User: How does a small helical binder cover a site where hydrophobic side chains lie among charged ones, spread over both strands and helices? The target is a Paenibacillus transglycosylase, possibly a single domain of it.

Target: MKVKCNSCKRDFRVENIRTEDMENGVERTLFSCPFCRREYTGFYTDDSIRSLQKKIQKAVAKLGNDNYDQKVLKKRIAKLQQKIKGEIDALKARMEPADSERRNSE

Starting minibinder: QLTPEEAFEKNMEKMYKILEKIAEEKSSGGNFSEEISEELKEISSDESKAFLKHFFKGVELYKKLEKILN

Backbone model:
Amino acid sequence: MKVKCNSCKRDFRVENIRTEDMENGVERTLFSCPFCRREYTGFYTDDSIRSLQKKIQKAVAKLGNDNYDQKVLKKRIAKLQQKIKGEIDALKARMEPADSERRNSE
Amino acid sequence: QLTPEEAFEKNMEKMYKILEKIAEEKSSGGNFSEEISEELKEISSDESKAFLKHFFKGVELYKKLEKILN
């Protein structure tokens, strides 16, 4: 996907997404403009979010298996997705309060 | 032309929609449809794989889904 850098206005493809470890078990996922090196934060995760990611993986692996109630699994996956989205949004707001002028939470 | 932030949000929305479609198809007793296979191919680009890897720790999840579809 091609994007235009906010700083140097050059077009680039989002590649080389990387993770940086921060304090308290938080990880920051980011990428950089290859021309001016400006960083763009995608999201932060913590131990709670990573635990939810594992739960979704386990629930998806059970889809189509007759031993598990498929309607219950579908509801569980939807609830897990909603919870992850909420926790990621809340964590980003806590990590970037000074950047709120762009209404980055919404 | 998308800003970097807009492109990232579009990829996140695509990931959520694909998971929802997979859960719907599987919960109704069906196998993965050709429609889901085509949507997974759309996210198979290097950018989409990178978002999956980092957003859900989900490169393993995506690889499992890709194997099922192929």

Expert: It has to bury nonpolar surface while leaving charged groups either solvated or paired. All structures and binding outcomes here are computed, and experiments might show something different.

User: What does E9K/K64I do?

Expert: E9K/K64I is predicted to be helpful and becomes the incumbent, the design that further changes build on. Binder Lys64 has no stable partner, whereas isoleucine meets target Val60, a plausible hydrophobic match. Binder position 9 stays unengaged, and Glu24 loses its salt bridge to target Lys74.

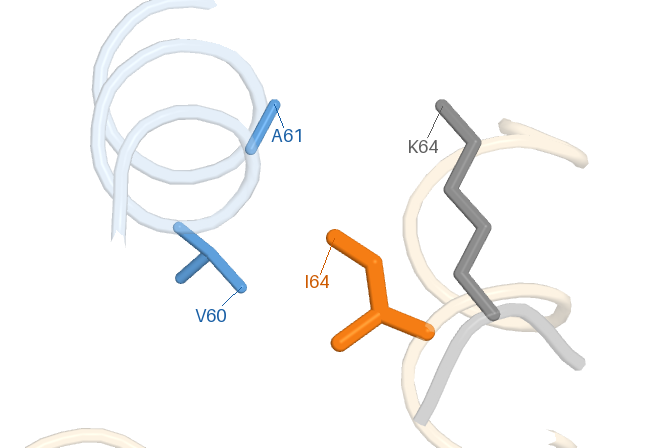
K64I beside target Val60 and Ala61, with the old side chain overlaid in gray, the new one orange and target residues blue. Only one of the repeated predictions is pictured each time, with dashes for its possible hydrogen bonds; some don't hold up in repeat predictions, and the text doesn't count them.

User: What about P4Q/I22V/F56W?

Expert: This mutant is a poorer predicted binder. In the incumbent, Pro4 rests against target Val3, Phe31 and Tyr40, Phe56 meets target Ile56, and Ile22 is peripheral. Glutamine may suit that nonpolar patch badly, but the mutant cannot be placed reliably, so the cause is uncertain.

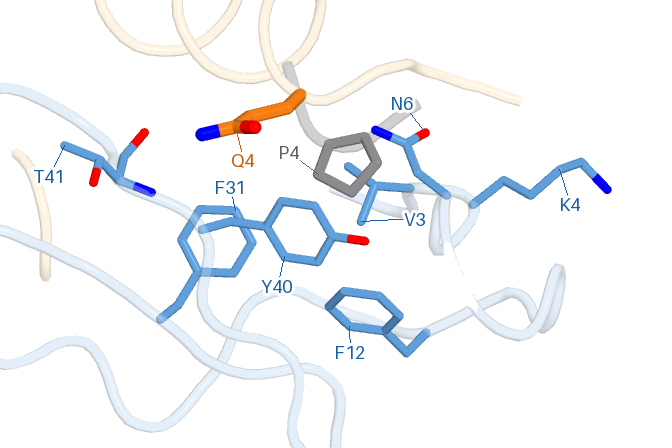
P4Q with target residues including Val3, Phe31 and Tyr40.

User: And E13F/S27A/S44L?

Expert: It is a better predicted binder, and all three changes carry forward. Binder Ala27 keeps serine's contact with target Lys74 and adds Lys71, while the binder's Phe13 and Leu44 find no lasting partner. Alanine may also stabilize the helix, though the contributions cannot be separated.

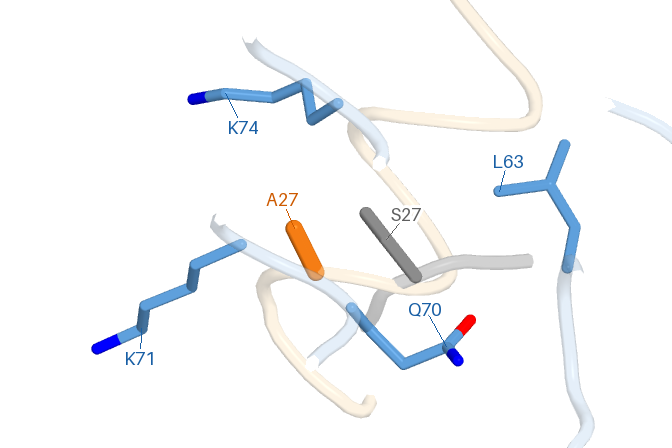
S27A near target Gln70, Lys71 and Lys74.

User: How does A50E/K57R/E60G fare?

Expert: The combination is predicted to be harmful. Binder Glu50 reaches target Ile17, but Arg57 loses lysine's salt bridge to target Glu27 and its contact with Arg50. That loss may matter, as may putting flexible glycine in a helix.

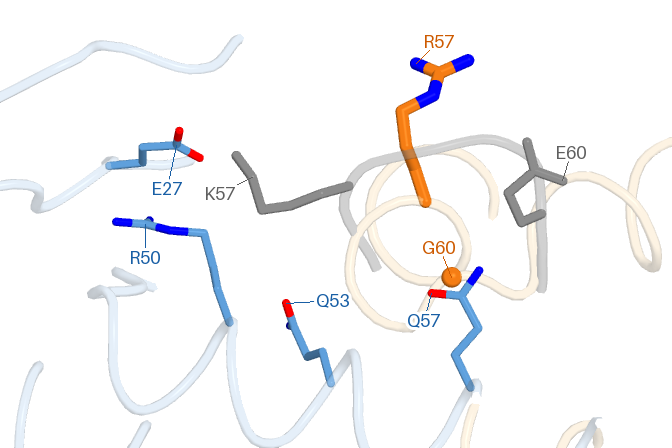
K57R and E60G with target Glu27, Arg50, Gln53 and Gln57.

User: What about A50E/L61M?

Expert: This pair is predicted to be helpful and joins the incumbent. Binder Leu61 contacts target Val60, while methionine spans Ile56, Gln57 and Val60, perhaps because its flexible chain follows the helix surface. Binder Glu50 only grazes target Ile17.

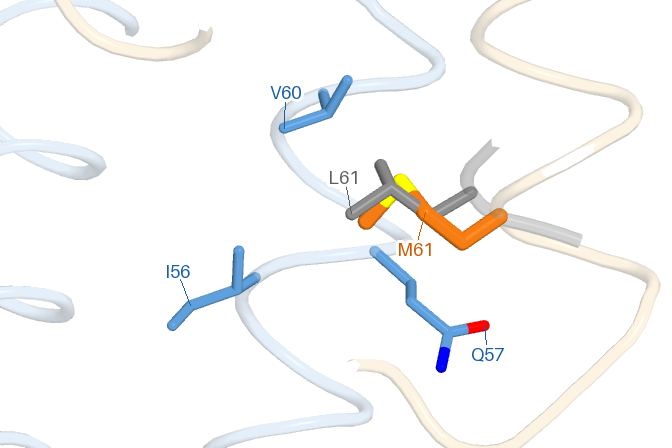
L61M beside target Ile56, Gln57 and Val60.

User: What happens with F8V/Y16V/F51Y?

Expert: It is a much poorer predicted binder. Shrinking binder Phe8 gives up target Phe43, and shrinking Tyr16 gives up target Ile84, Lys85 and a backbone hydrogen bond to Gln81. Binder Tyr51 adds target Val14. Lost aromatic bulk is a plausible cause, although the new hydroxyl could also cost something.

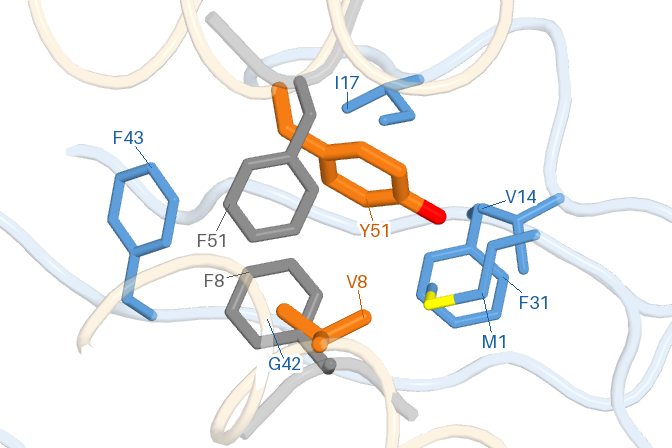
F8V and F51Y with target residues including Val14, Ile17, Phe31 and Phe43.

User: And E24Q/A27L?

Expert: E24Q/A27L is predicted to be very harmful. The incumbent's Glu24 again forms a salt bridge with target Lys74, which glutamine reduces to a hydrogen bond. Binder Leu27 trades target Lys74 for Gln70. Either the missing charge or the added bulk could be responsible.

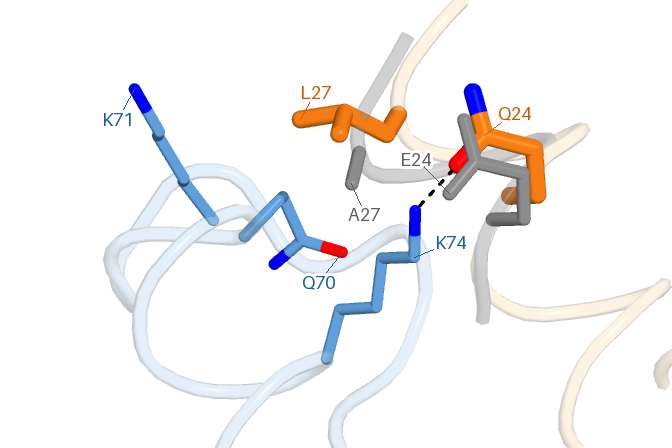
A27L and E24Q near target Gln70, Lys71 and Lys74.

User: What if K9E/E50A restores those starting residues?

Expert: The reversal is predicted to be harmless but brings no gain, so Lys9 and Glu50 stay in the binder. Neither position engages the target much in either form. This suggests that K64I and L61M account for the earlier gains.

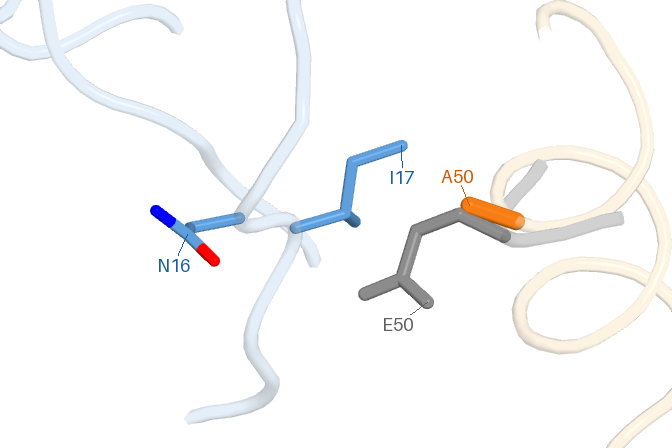
E50A beside target Asn16 and Ile17.

User: What does I22N/F51M do?

Expert: It gives a far poorer predicted binder. The incumbent's Ile22 and Phe51 lie against target Leu63 and Ile17, respectively. Polar asparagine and the loss of a ring could weaken those hydrophobic contacts, but there is no trustworthy model of this complex to check.

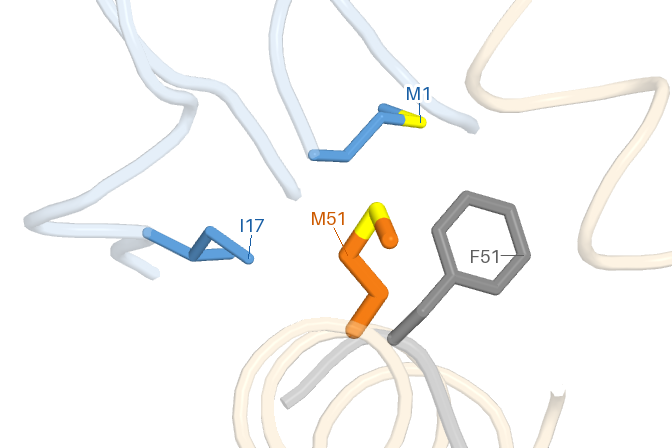
F51M with target Met1 and Ile17.

User: How about A23V/E47Q?

Expert: These changes are predicted to be strongly harmful. Binder Gln47 loses glutamate's salt bridge to target Arg13 and its hydrogen bond to the Met1 backbone. Binder Val23 adds target Ile77, yet neighbors along its helix lose contacts, so valine may be nudging that helix out of place.

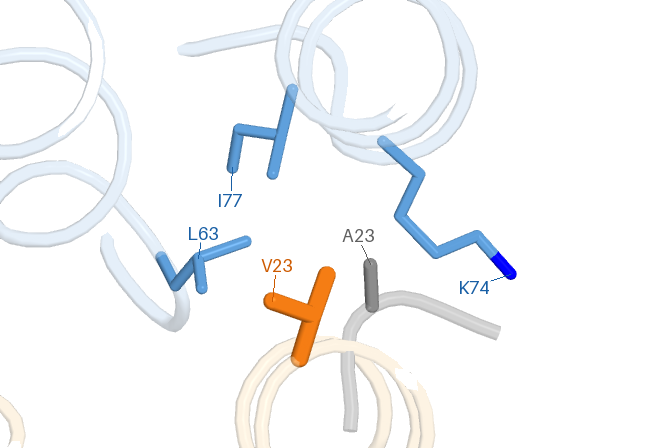
A23V among target Leu63, Lys74 and Ile77.

User: And E24D/I64F?

Expert: This mutant is a much poorer predicted binder. Binder Asp24 retains the salt bridge to target Lys74. Binder Phe64 keeps target Val60 but exchanges Gln57 and Ala61 for Leu63. The ring may fit less well than isoleucine, and aspartate is less favorable in helices than glutamate.

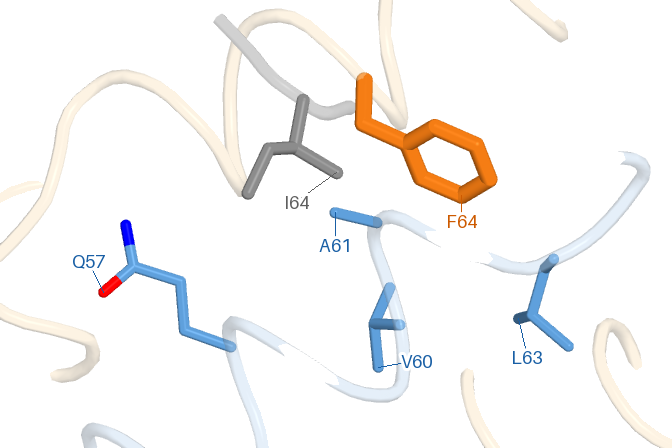
I64F with target Gln57, Val60, Ala61 and Leu63.

User: What comes of T3Q/P4I/E50W?

Expert: It is predicted to be harmful. Binder Ile4 holds target Val3, Phe31 and Tyr40 but loses proline's contacts with Lys4 and Phe12. Hydrogen bonds from binder Leu2 and Glu5 also vanish, and Gln3 is unengaged. A disturbed helix start may outweigh the new contacts of binder Trp50 with target Met1 and Ile17.

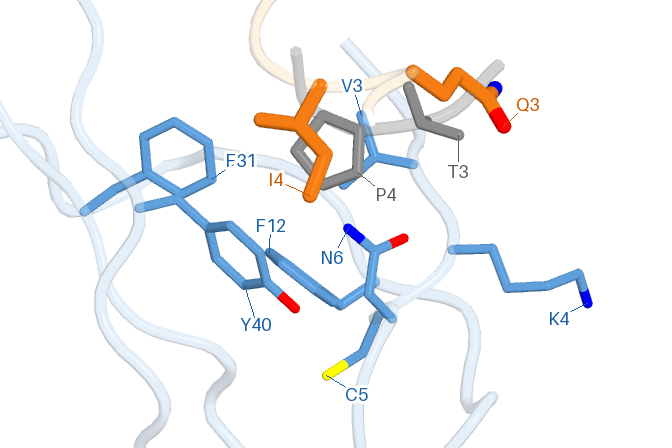
P4I and T3Q near target residues including Val3, Lys4, Phe31 and Tyr40.

User: What about K26V/E47D?

Expert: The result is a poorer predicted binder. Binder Val26 stays on target Leu63 and swaps Gly64 for Gln70. Binder Asp47 still pairs with target Arg13 but loses the hydrogen bond to the Met1 backbone, possibly because it is shorter than glutamate.

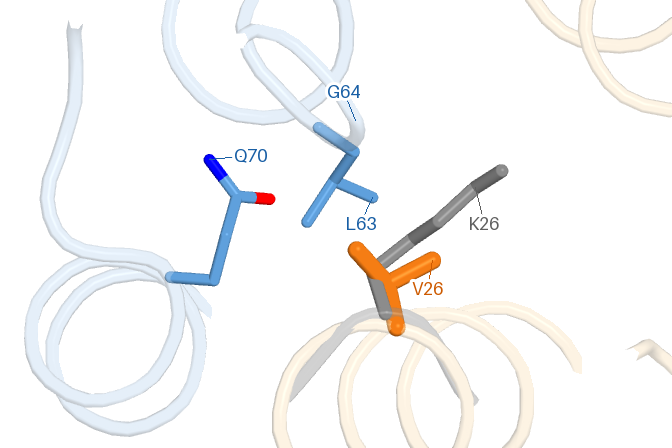
K26V beside target Leu63, Gly64 and Gln70.

User: And K17D/K26V?

Expert: K17D/K26V is a far better predicted binder and becomes the incumbent. Binder Lys17 has no stable partner, whereas aspartate forms a salt bridge with target Lys85. Binder Val26 again meets target Leu63 and Gln70. Elsewhere, binder Phe8 gains target Met1, Val14 and Ile17, while some contacts at the binder's N terminus disappear. Since K26V also occurs in a losing mutant, the charge reversal is the likelier contributor, though it is not tested alone.

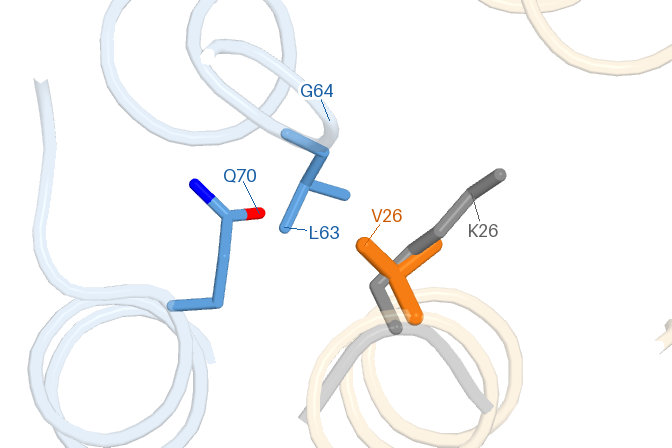
K26V with target Leu63, Gly64 and Gln70.

User: How does Q1N/K57R compare?

Expert: It is predicted to be harmful. Binder Arg57 keeps the salt bridge to target Glu27, but loses lysine's hydrogen bond to target Thr45 and approaches Arg50, where like charges may repel. Binder position 1 loses only a glancing contact.

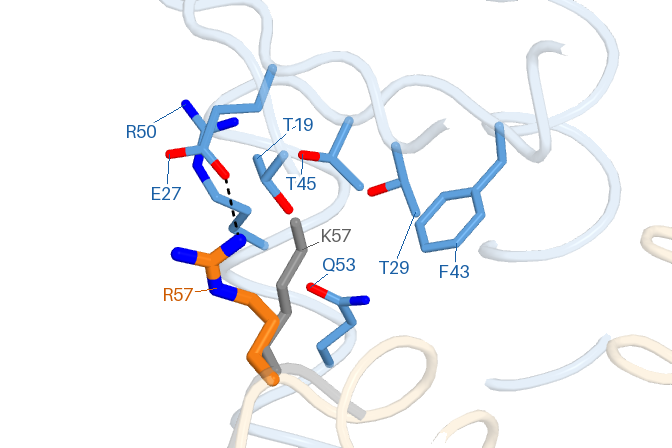
K57R among target residues including Glu27, Thr45 and Arg50.

User: What does T3S/Y16L do?

Expert: The pair is predicted to be harmless, and the incumbent stays. Binder Leu16 gives up tyrosine's contacts with target Gln53, Ile56 and Ile84, gaining Lys85 and a backbone hydrogen bond to Gln81. Binder Phe55 picks up packing with target Gln53 and Ile84, which may compensate. Binder position 3 remains marginal.

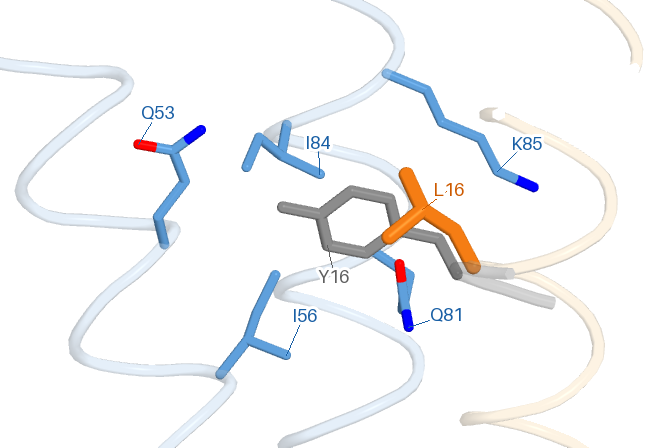
Y16L with target Gln53, Ile56, Gln81, Ile84 and Lys85.

User: And Y16L/K57R/E60G?

Expert: This too is predicted to be harmless, without displacing the incumbent. Binder Leu16 behaves as before, Arg57 leaves target Thr45 and nears Arg50, and binder Gly60 only brushes target Gln57. The contacts do not explain why K57R is tolerated here when other mutants carrying it fall behind.

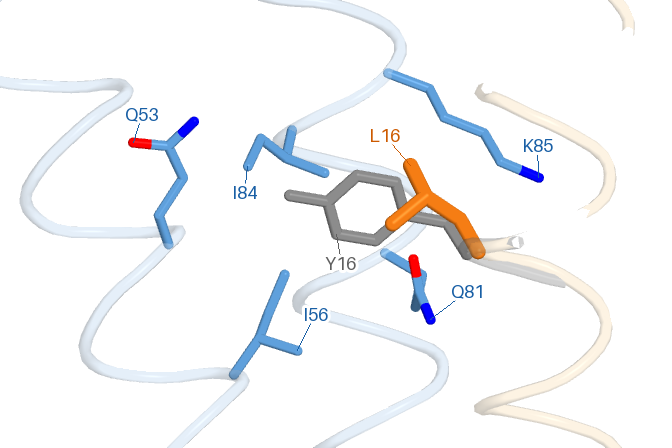
Y16L near target Gln53, Ile56, Gln81, Ile84 and Lys85.

User: What about Y16L/F51I?

Expert: It is a much poorer predicted binder. Binder Phe51 covers target Met1, Val14 and Ile17, while isoleucine scarcely reaches Ile17. Binder Leu16 makes the same contacts as in the tolerated mutants, so the missing ring at position 51 is the probable cause.

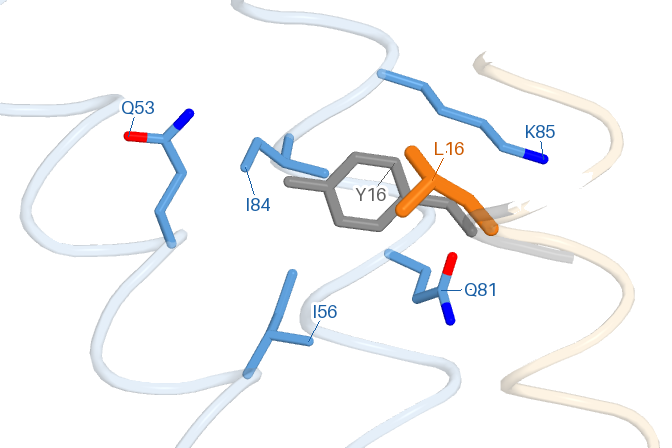
Y16L beside target Gln53, Ile56, Gln81, Ile84 and Lys85.

User: Which design comes out best overall?

Expert: The incumbent carrying E9K/E13F/K17D/K26V/S27A/S44L/A50E/L61M/K64I. It is a far better predicted binder than the start, with a confidently modelled interface.

Its sequence: QLTPEEAFKKNMFKMYDILEKIAEEVASGGNFSEEISEELKEILSDESKEFLKHFFKGVEMYKILEKILN

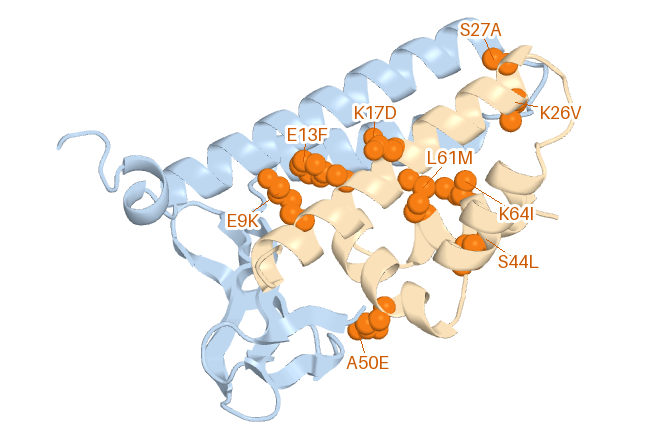
The final complex, with the target pale blue, the binder pale orange and side chains that differ from the start as orange spheres.

User: What does this target want from a binder?

Expert: The predictions favor hydrophobic coverage of both its strands and its helices. On the strand side, binder Pro4 sits against target Val3, Phe31 and Tyr40, while binder Phe8 and Phe51 cover target Met1, Val14 and Ile17. On the helical side, flexible Met61 and branched Ile64 of the binder surround target Val60, and its small Ala23 and Ala27 fit close to target Lys74.

Around these patches, they favor complementary charges: binder Asp17, Glu24, Glu47 and Lys57 pair with target Lys85, Lys74, Arg13 and Glu27, respectively. Binder position 16 accepts tyrosine or leucine.

Because the changes come in groups, the cautions are inferences. In the binder, the predictions argue against replacing Pro4, Ile22, Phe8 or Phe51, enlarging positions 23, 27 or 64, and neutralizing or shortening Glu24 or Glu47. Arginine at position 57 shows no predicted advantage over lysine.